# Designing a minibinder for a midge SCP2 domain

A tyrosine stands out on one helix of the target, an SCP2 domain-containing protein from Chironomidae. Its ring lies beside a patch of methionine and leucine side chains, with a short strand and several acidic residues nearby.

Target sequence: MTLRSDEAFKKIEARLLTVDPNNRKVVHVFKFKVKKDGAVVKTVMLDLVKVKLYEGDDAAECTIILDDELLADIVEKKIDAMKALNEDKIEVEGNLELLYVLKDQLSTV

Starting binder, a three-helix protein of 80 residues: SRTIFEVQDKQYNLTKGGLMSEEAIEELRELLAELERLIVEQKERLGENPSEREERRFRQFVEFRDSMKRRLDEAVRRSQ

Predicted complex (target, then binder):
């Protein structure tokens, strides 16, 4: 199955290539649980401590649960992440500040 | 516009005179205003028996707002 968020994760991974590992401002571990038709179909780790994006289900400081289409829409800047969360379209385990900080890294300019 | 990460980073660099700029303070005020609006919207939607998920989301927004307010208060105090 091809997910719309697959392209979103490719964009995020490309941005990771520009990170200077010796001058990093965001040092946190995130987990994305991507849903399709109400079920989690993919779990992706965004490890900004080691600067890696990979499929896995490891420990994370912030876990973000949302629909595949919504994740794609957020990265494409069609939908604001904080408003989507406020409308109960996103579930977050952890500190919302971390989601807010990640917001720029999920969106294209 | 600046992200909240940039505001936090500037606040934590106070050991060498890293006072927040007036622009960073204003951006934090704008974030607080937005968080207050979102919190009010949630309060209006919560019923007498909100779900565990609704309660958790509300607490998360309040905790975020409170954290940012503490940082704003500290930044203003240090600029005086």
């Amino acid at each position: 199955m091809t997910l719309r968020s697959d392209e979103a994760f490719k964009k995020i991974e490309a941005r990771l290539l520009t990170v200077d590992p010796n001058n990093r401002k965001v040092v946190h571990v995130f987990k994305f649980k991507v849903k399709k038709d109400g079920a989690v179909v993919k779990t992706v780790m965004l490890d900004l401590v080691k600067v890696k994006l990979y499929e896995g289900d490891d420990a994370a400081e912030c876990t973000i649960i949302l629909d595949d289409e919504l994740l794609a829409d957020i990265v494409e800047k069609k939908i604001d992440a904080m408003k989507a969360l406020n409308e109960d379209k996103i579930e977050v385990e952890g500190n919302l500040e971390l989601l807010y900080v990640l917001k720029d890294q999920l969106s294209t300019v | 516009s600046r992200t909240i990460f940039e505001v936090q980073d500037k606040q934590y660099n106070l050991t060498k005179g890293g006072l927040m700029s007036e622009e960073a303070i204003e951006e934090l005020r704008e974030l607080l205003a937005e968080l207050e609006r979102l919190i009010v919207e949630q309060k209006e939607r919560l019923g007498e028996n909100p779900s565990e998920r609704e309660e958790r989301r509300f607490r998360q927004f309040v905790e975020f707002r409170d954290s940012m307010k503490r940082r704003l208060d500290e930044a203003v105090r240090r600029s005086q």

All structures and changes in binding described here come from computer prediction, with nothing measured at the bench. Each design is made from the running best, initially the starting binder. Edited residues always belong to the binder, and the partners they touch belong to the target.

## The strand and the hydrophobic patch

What happens with Asp9 to Trp, Leu38 to Met, Arg56 to Leu and Arg57 to Leu? Asp9 grazes target Lys25 and Leu38 rests against Asn86. Arg56 forms a salt bridge with Glu91, and Arg57 pairs with Asp88 while touching Leu85.

Predicted affinity decreases sharply, and no reliable pose emerges. Leucine cannot form salt bridges, which may explain part of the loss.

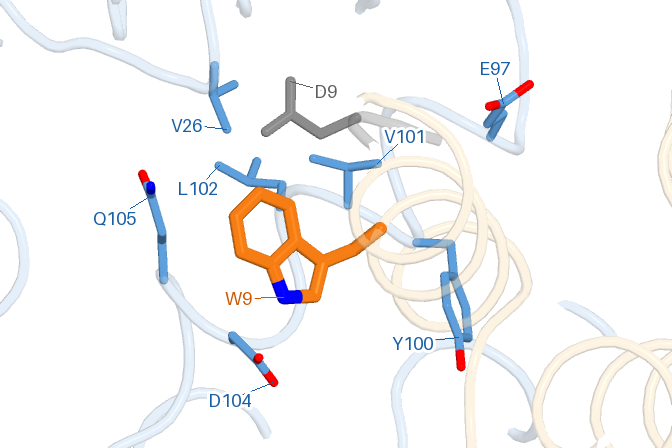
Asp9 to Trp is overlaid on the earlier pose, with the old side chain gray, the new one orange and target residues, including Tyr100 and Val101, blue. Here and below, any dashes link polar atoms that lie close in one sampled model; the discussion ignores those that don't recur across predictions.

How do Gln60 to Leu and Phe64 to Leu fare? Gln60 hydrogen-bonds to the backbone of target Val92 and Gly94 and touches Leu96. Phe64 lies against Met82, Leu96, Glu97 and Tyr100.

The modelled interface deteriorates badly, leaving the binder's placement uncertain. Leucine offers neither glutamine's hydrogen-bonding amide nor phenylalanine's broad ring, and either loss could matter.

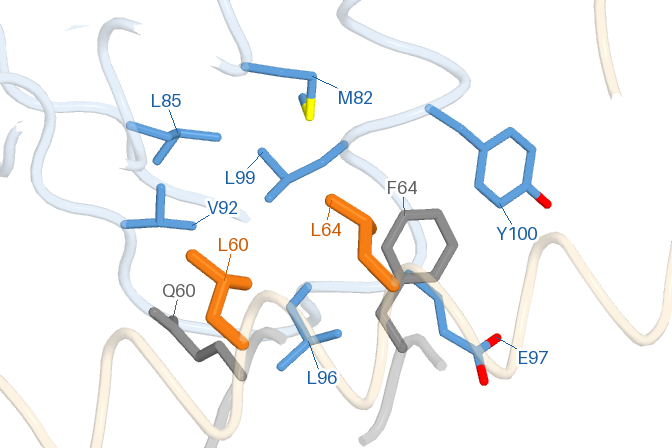
Gln60 to Leu and Phe64 to Leu are shown with target Met82, Val92, Leu96 and Tyr100.

## Around target Asn86 and Met82

What follows from Glu30 to Arg and Gln42 to Glu, both in the second helix? Glu30 has no lasting target contact, while Gln42 hydrogen-bonds to Asn86.

The predicted effect is strongly positive, and this design becomes the running best. Neither new residue holds a target contact, but the pose shifts. Binder Leu31 leaves Tyr100, and Leu38 and Glu41 leave Asn86. Binder Thr3 now hydrogen-bonds to Asn86, and Phe5 meets Leu85. Loosening the second helix's hold on Asn86 may favor this arrangement, though the edits cannot be credited separately.

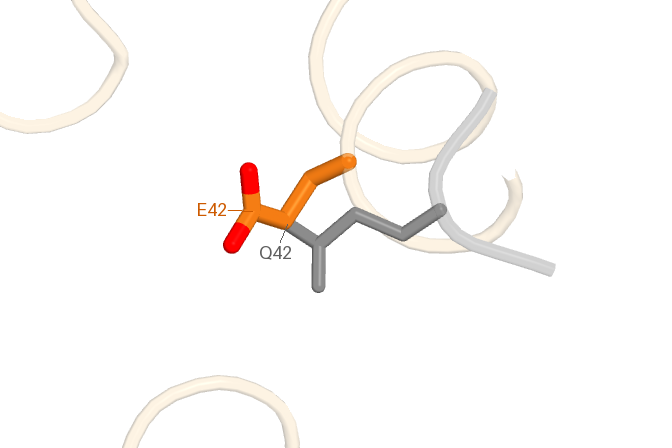
Gln42 to Glu is shown with the old binder overlaid on the new pose and no target residue close enough to draw.

What comes of Phe5 to Leu, Lys16 to Tyr, Gln60 to Val and Met68 to Arg? Phe5 touches Leu85 and makes a backbone hydrogen bond to Tyr100, and Lys16 pairs with Asp104. Gln60 still bonds to Val92 and Gly94, while Met68 skims Glu97.

These edits are expected to hurt greatly, and the binder finds no dependable pose. Removing both a salt bridge and the bonds to the target backbone is a plausible cause.

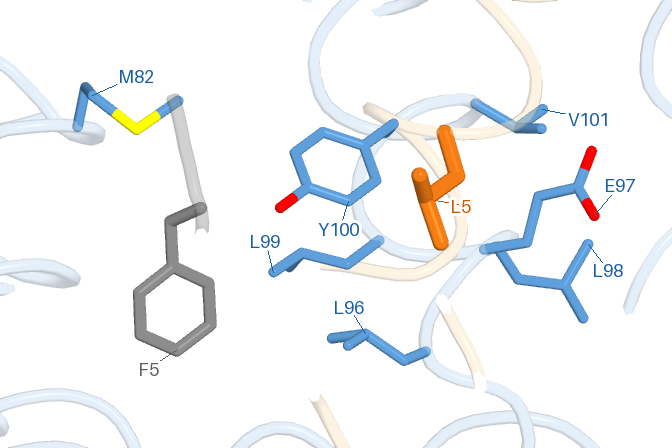
Phe5 to Leu is overlaid on the earlier pose near target Met82, Leu96 and Tyr100.

What about Thr3 to Ser, Glu6 to Tyr, Phe61 to Asp and Arg71 to Ile? Thr3 and Glu6 hydrogen-bond to Asn86, and Glu6 also touches Met82. Phe61 leans on Leu96, and Arg71 pairs with Glu97.

Predicted affinity decreases steeply. Ser3 and Tyr6 keep the bonds to Asn86, but Asp61 and Ile71 lose contact, and binder Arg57 loses its salt bridge. The damage probably lies in the third helix, where a charged aspartate is a poor partner for target Leu96.

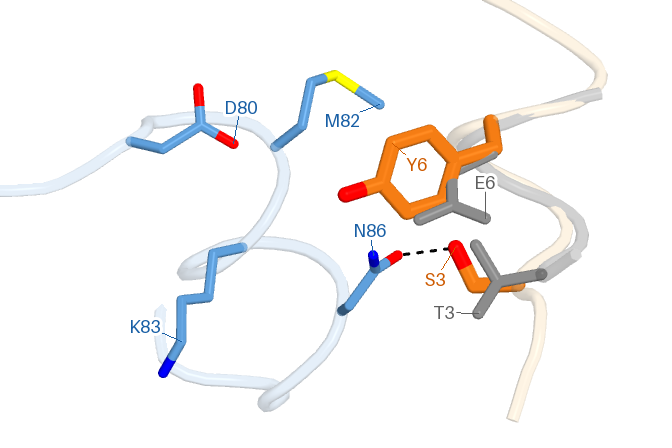
Glu6 to Tyr and Thr3 to Ser appear beside target Met82, Lys83 and Asn86.

## The acidic edge at target Asp88 and Glu91

How does the binder respond to Glu6 to Arg, Asp9 to Thr, Arg56 to Glu and Arg57 to Glu? Glu6 contacts Met82 and Asn86, while Asp9 now touches Met82 and Tyr100 and pairs with Lys103. The arginines pair with Glu91 and Asp88.

The predicted effect is strongly negative, with no trustworthy pose. The new glutamates would face acidic target residues, so repulsion is a likely contributor.

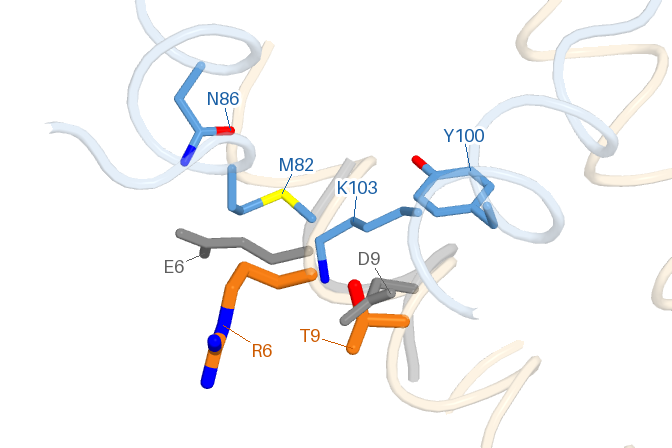
Asp9 to Thr and Glu6 to Arg are overlaid on the earlier pose near target Met82, Asn86, Tyr100 and Lys103.

What is the effect of Glu6 to Gln, Arg53 to Gly, Phe61 to Tyr and Ser67 to Ala? Glu6 contacts Met82 and Asn86, and Arg53 grips Asp88 and touches Glu91. Phe61 meets Leu96, and Ser67 brushes Glu97.

The modelled interface deteriorates severely. Tyr61 and Ala67 keep their predecessors' contacts, but Gln6 and Gly53 disengage, and binder Arg57 loses its bridge to Asp88. This suggests that positions 6 and 53 account for much of the cost.

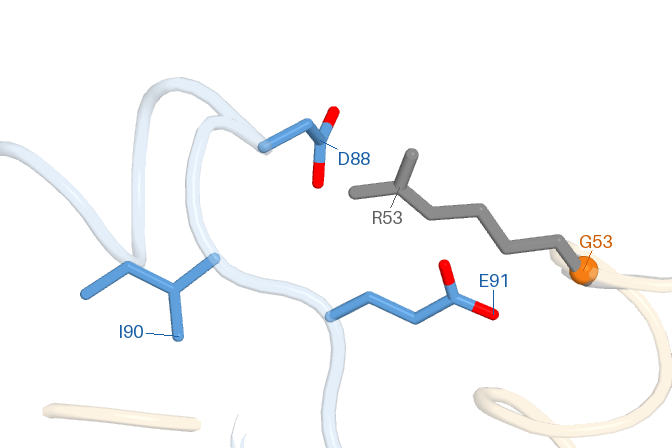
Arg53 to Gly is shown with target Asp88, Ile90 and Glu91.

Where do Tyr12 to Glu, Arg53 to Tyr, Met68 to His and Arg71 to Tyr lead? Tyr12 lies across Tyr100, Val101 and Asp104. Arg53 pairs with Asp88 and Arg71 with Glu97, which Met68 only grazes.

They are expected to hurt substantially, and the pose becomes uncertain. Removing positive charges and placing a glutamate near Asp104 probably suits this acidic surface poorly.

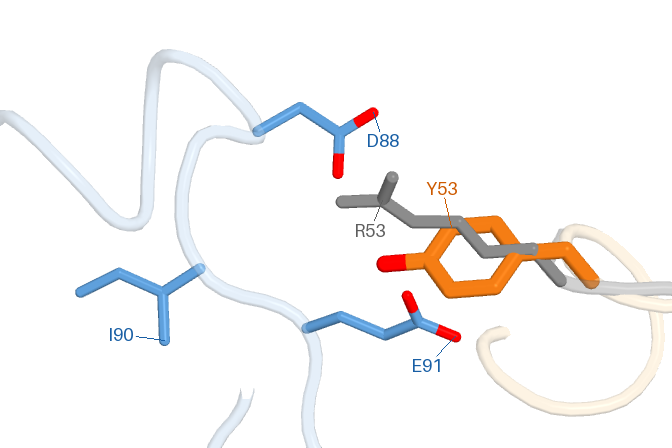
Arg53 to Tyr is overlaid on the earlier pose beside target Asp88, Ile90 and Glu91.

## The surface from target Leu85 to Tyr100

What results from Thr3 to Ile, Phe5 to Ile, Gln60 to Gly and Phe64 to Tyr? Thr3 bonds to Asn86, Phe5 meets Leu85, Gln60 holds the backbone at the strand's end, and Phe64 covers Glu97 and Tyr100.

Predicted affinity decreases greatly, and no convincing pose remains. Ile3 and Gly60 cannot make side-chain hydrogen bonds, and glycine may also weaken the third helix.

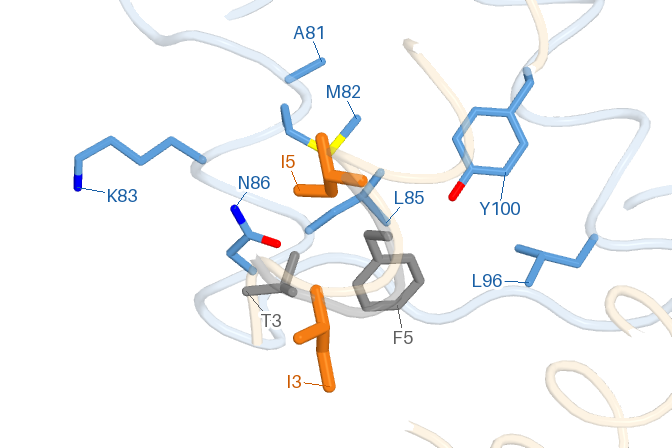
Phe5 to Ile and Thr3 to Ile are overlaid on the earlier pose near target Leu85, Asn86 and Tyr100.

How do Phe5 to Thr and Met68 to Phe compare with the running best? Phe5 contacts Leu85 and Tyr100, whereas Met68 hardly reaches Glu97.

The predicted effect is large and negative. Thr5 still touches Leu85 and bonds to Asn86, but the backbone bond to Tyr100 disappears, and Phe68 has no stable partner. Binder Gln60 also loses Gly94 and Leu96, so a small polar residue at position 5 may seat the binder less well.

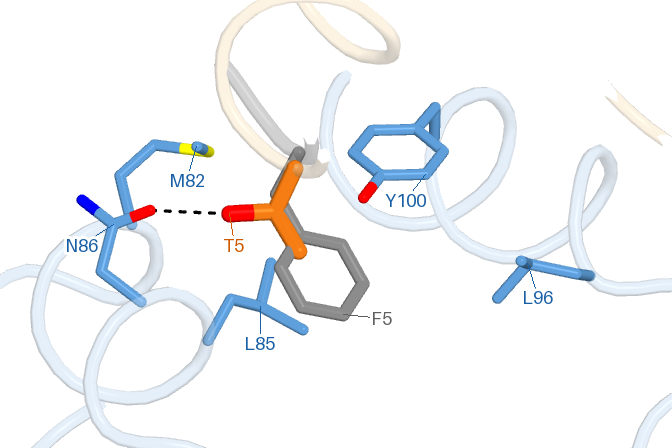
Phe5 to Thr is shown with target Leu85, Asn86, Leu96 and Tyr100.

What do Asp9 to Thr, Tyr12 to Gln, Arg57 to Lys and Phe64 to Trp do? Asp9, Tyr12 and Phe64 all touch target Tyr100. Asp9 also pairs with Lys103, and Arg57 with Asp88.

The modelled interface deteriorates drastically, and the binder cannot be placed reliably. Reshaping so much of the surface around Tyr100 at once may spoil the fit.

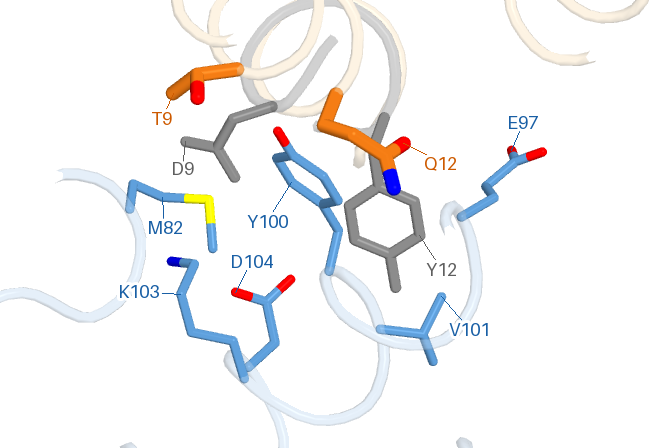
Tyr12 to Gln and Asp9 to Thr appear with target Tyr100, Val101, Lys103 and Asp104.

What if the edits are Phe5 to Leu and Glu6 to Tyr? Phe5 contacts Leu85 and Tyr100, while Glu6 touches Met82 and hydrogen-bonds to Asn86.

The pair is expected to hurt. Leu5 keeps the old contacts and adds Asn86. Tyr6 rests against Met82 and Asn86 without the hydrogen bond, and binder Arg57 trades its Asp88 salt bridge for a bond to the Ile90 backbone. The lost polar contacts may outweigh the added packing.

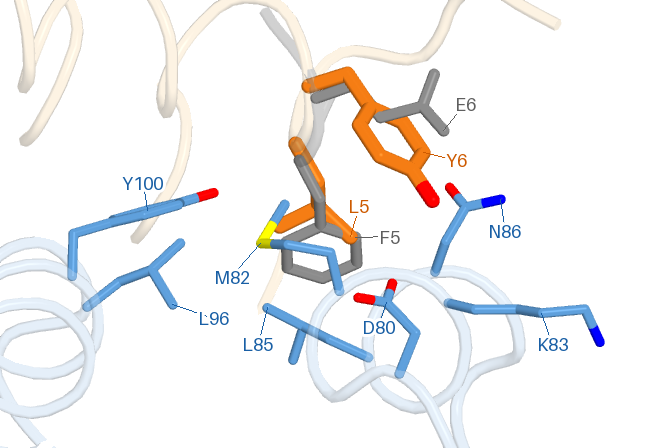
Phe5 to Leu and Glu6 to Tyr are shown with target Met82, Leu85, Asn86 and Tyr100.

How does a design with Gln8 to Leu, Asp9 to Gln, Ala33 to Val and Arg71 to Lys fare? Gln8 touches Tyr100, and Asp9 contacts Met82, Tyr100 and Lys103. Ala33 has no regular partner, and Arg71 pairs with Glu97.

Predicted affinity increases, and all four edits pass into the running best. Leu8 lies against Tyr100, and Gln9 keeps the old packing while replacing the Lys103 salt bridge with a hydrogen bond. Lys71 still pairs with Glu97, Val33 makes no lasting contact, and binder Phe64 gains Leu96. A more hydrophobic neighbor for the Tyr100 ring is a plausible benefit, although no edit is isolated.

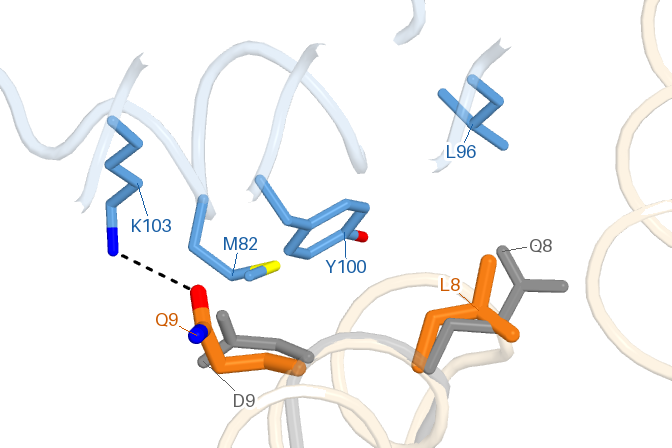
Asp9 to Gln and Gln8 to Leu appear with target Met82, Leu96, Tyr100 and Lys103.

What happens with Leu8 to Trp, Lys16 to Arg, Arg57 to His and Lys71 to Arg? Leu8 touches Tyr100, and the others pair with Asp104, Asp88 and Glu97, respectively.

The predicted effect is heavily negative, with no well-defined pose. Arginine served at position 71 earlier, so tryptophan's bulk or the shorter, mostly neutral histidine is a likelier cause.

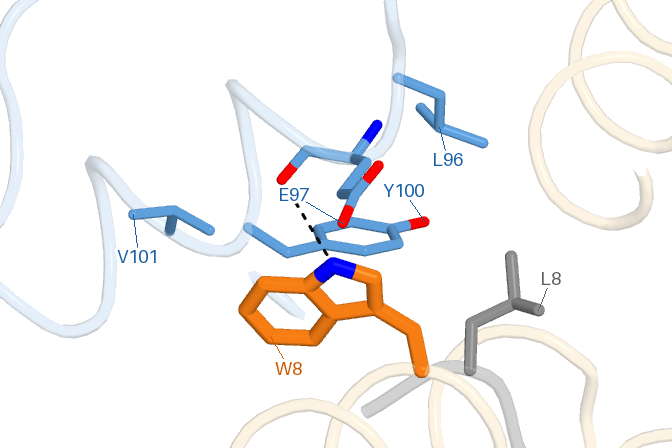
Leu8 to Trp is shown with target Leu96, Glu97, Tyr100 and Val101.

## The polar rim and its hydrophobic neighbors

What follows from Thr3 to Ser and Glu23 to Arg? Thr3, in the opening loop, nestles against Asn86 and hydrogen-bonds to it. Glu23 has no persistent target contact.

Predicted affinity is essentially unchanged, and the running best stays as it is. Ser3 keeps the hydrogen bond without the packing, and Arg23 finds no partner. A hydroxyl group seems sufficient at position 3.

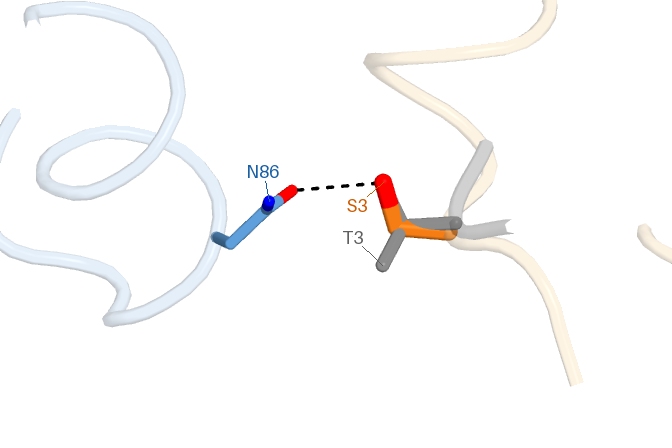
Thr3 to Ser is shown beside target Asn86.

What about Glu6 to Gln, Lys16 to Glu, Gln60 to Ser and Phe61 to His? Glu6 contacts Met82 and Asn86, and Lys16 pairs with Asp104. Gln60 bonds to Val92 and Gly94 and, like Phe61, touches Leu96.

The modelled interface deteriorates. Gln6 and His61 only brush Asn86 and Leu96, and Glu16 disengages. Ser60 bonds to Gly94 and touches Glu93 but misses Val92. Binder Phe5 and Leu8 gain packing, apparently too little to offset these scattered losses.

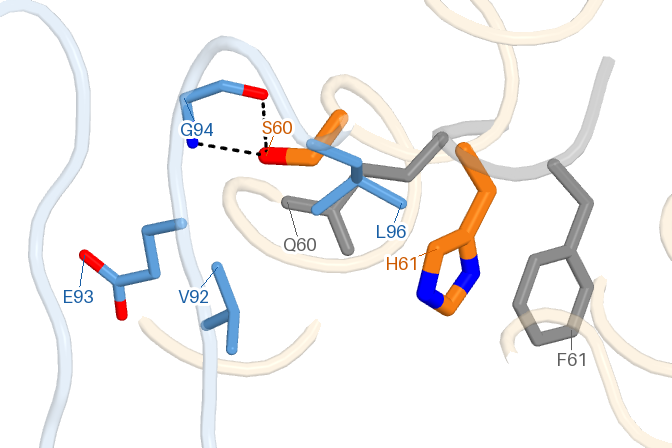
Gln60 to Ser and Phe61 to His appear with target Val92, Glu93, Gly94 and Leu96.

How do Phe5 to Leu and Phe64 to Trp play out? Phe5 now lies against Leu85 and Leu96, and Phe64 against Leu96, Glu97 and Tyr100.

Predicted affinity decreases. Trp64 keeps the same partners, while Leu5 exchanges Leu96 for Asn86, and binder Glu6 loses Met82 and Asn86. The altered side-chain sizes may nudge the first helix out of position.

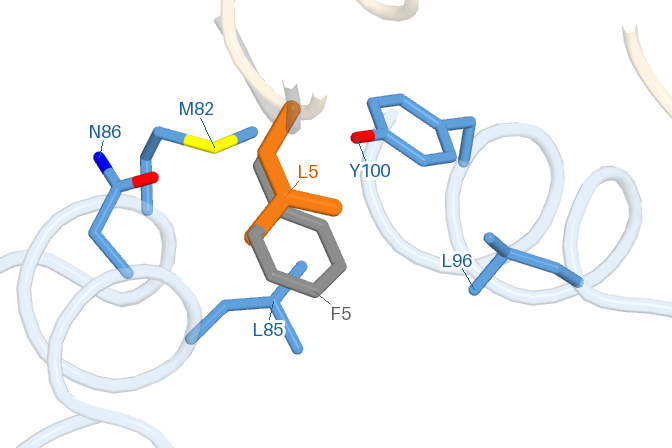
Phe5 to Leu is shown with target Met82, Leu85, Asn86 and Leu96.

What comes of Tyr12 to Ala, Lys16 to His, Arg53 to Asn and Lys71 to Met? Tyr12 covers Tyr100 and Val101 and bonds to Asp104. Lys16 pairs with Asp104, Arg53 with Asp88 and Glu91, and Lys71 with Glu97.

The combination is expected to hurt severely, and it yields no credible pose. Losing a ring along with positive charges around the rim probably removes too many anchors.

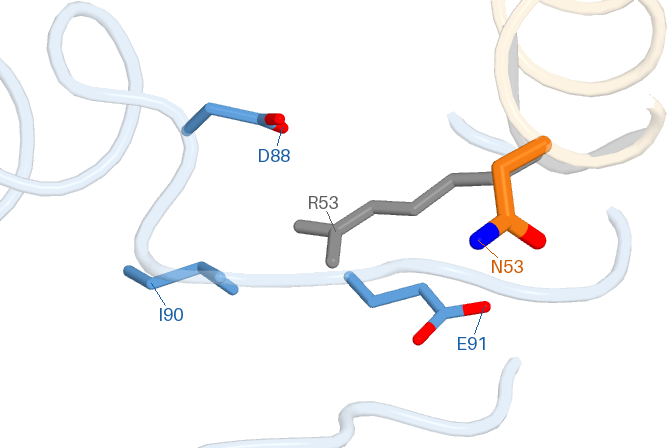
Arg53 to Asn is overlaid on the earlier pose near target Asp88, Ile90 and Glu91.

## The whole interface

The best design overall carries Gln8 to Leu, Asp9 to Gln, Glu30 to Arg, Ala33 to Val, Gln42 to Glu and Arg71 to Lys. Its interface is modelled with confidence, and its predicted affinity is far above that of the starting binder.

Final sequence: SRTIFEVLQKQYNLTKGGLMSEEAIEELRRLLVELERLIVEEKERLGENPSEREERRFRQFVEFRDSMKRKLDEAVRRSQ

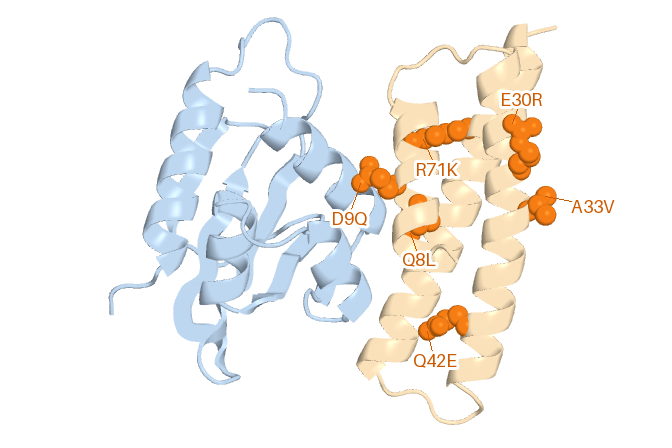
The final complex shows the target in pale blue and the binder in pale orange, with side chains that differ from the start as orange spheres.

The predictions favor a binder whose first and third helices cover target Met82, Leu85, Leu96 and Tyr100. Binder Phe5, Leu8, Tyr12, Phe61 and Phe64 supply the aromatic and hydrophobic surface. Around them, the favored hydrogen-bonding groups are a small hydroxyl side chain at position 3 and Glu6 for target Asn86, Gln9 for Lys103, and Gln60 for the backbone of Val92 and Gly94.

They also favor long, positive side chains facing the acidic rim: binder Lys16 for Asp104, arginines at 53, 56 and 57 for Asp88 and Glu91, and lysine or arginine at 71 for Glu97. Because the edits come in groups, each individual preference is an inference. Taken together, the predictions argue against removing or reversing those charges, replacing the amide of Gln60, shrinking the aromatic residues, or crowding target Tyr100 with tryptophan.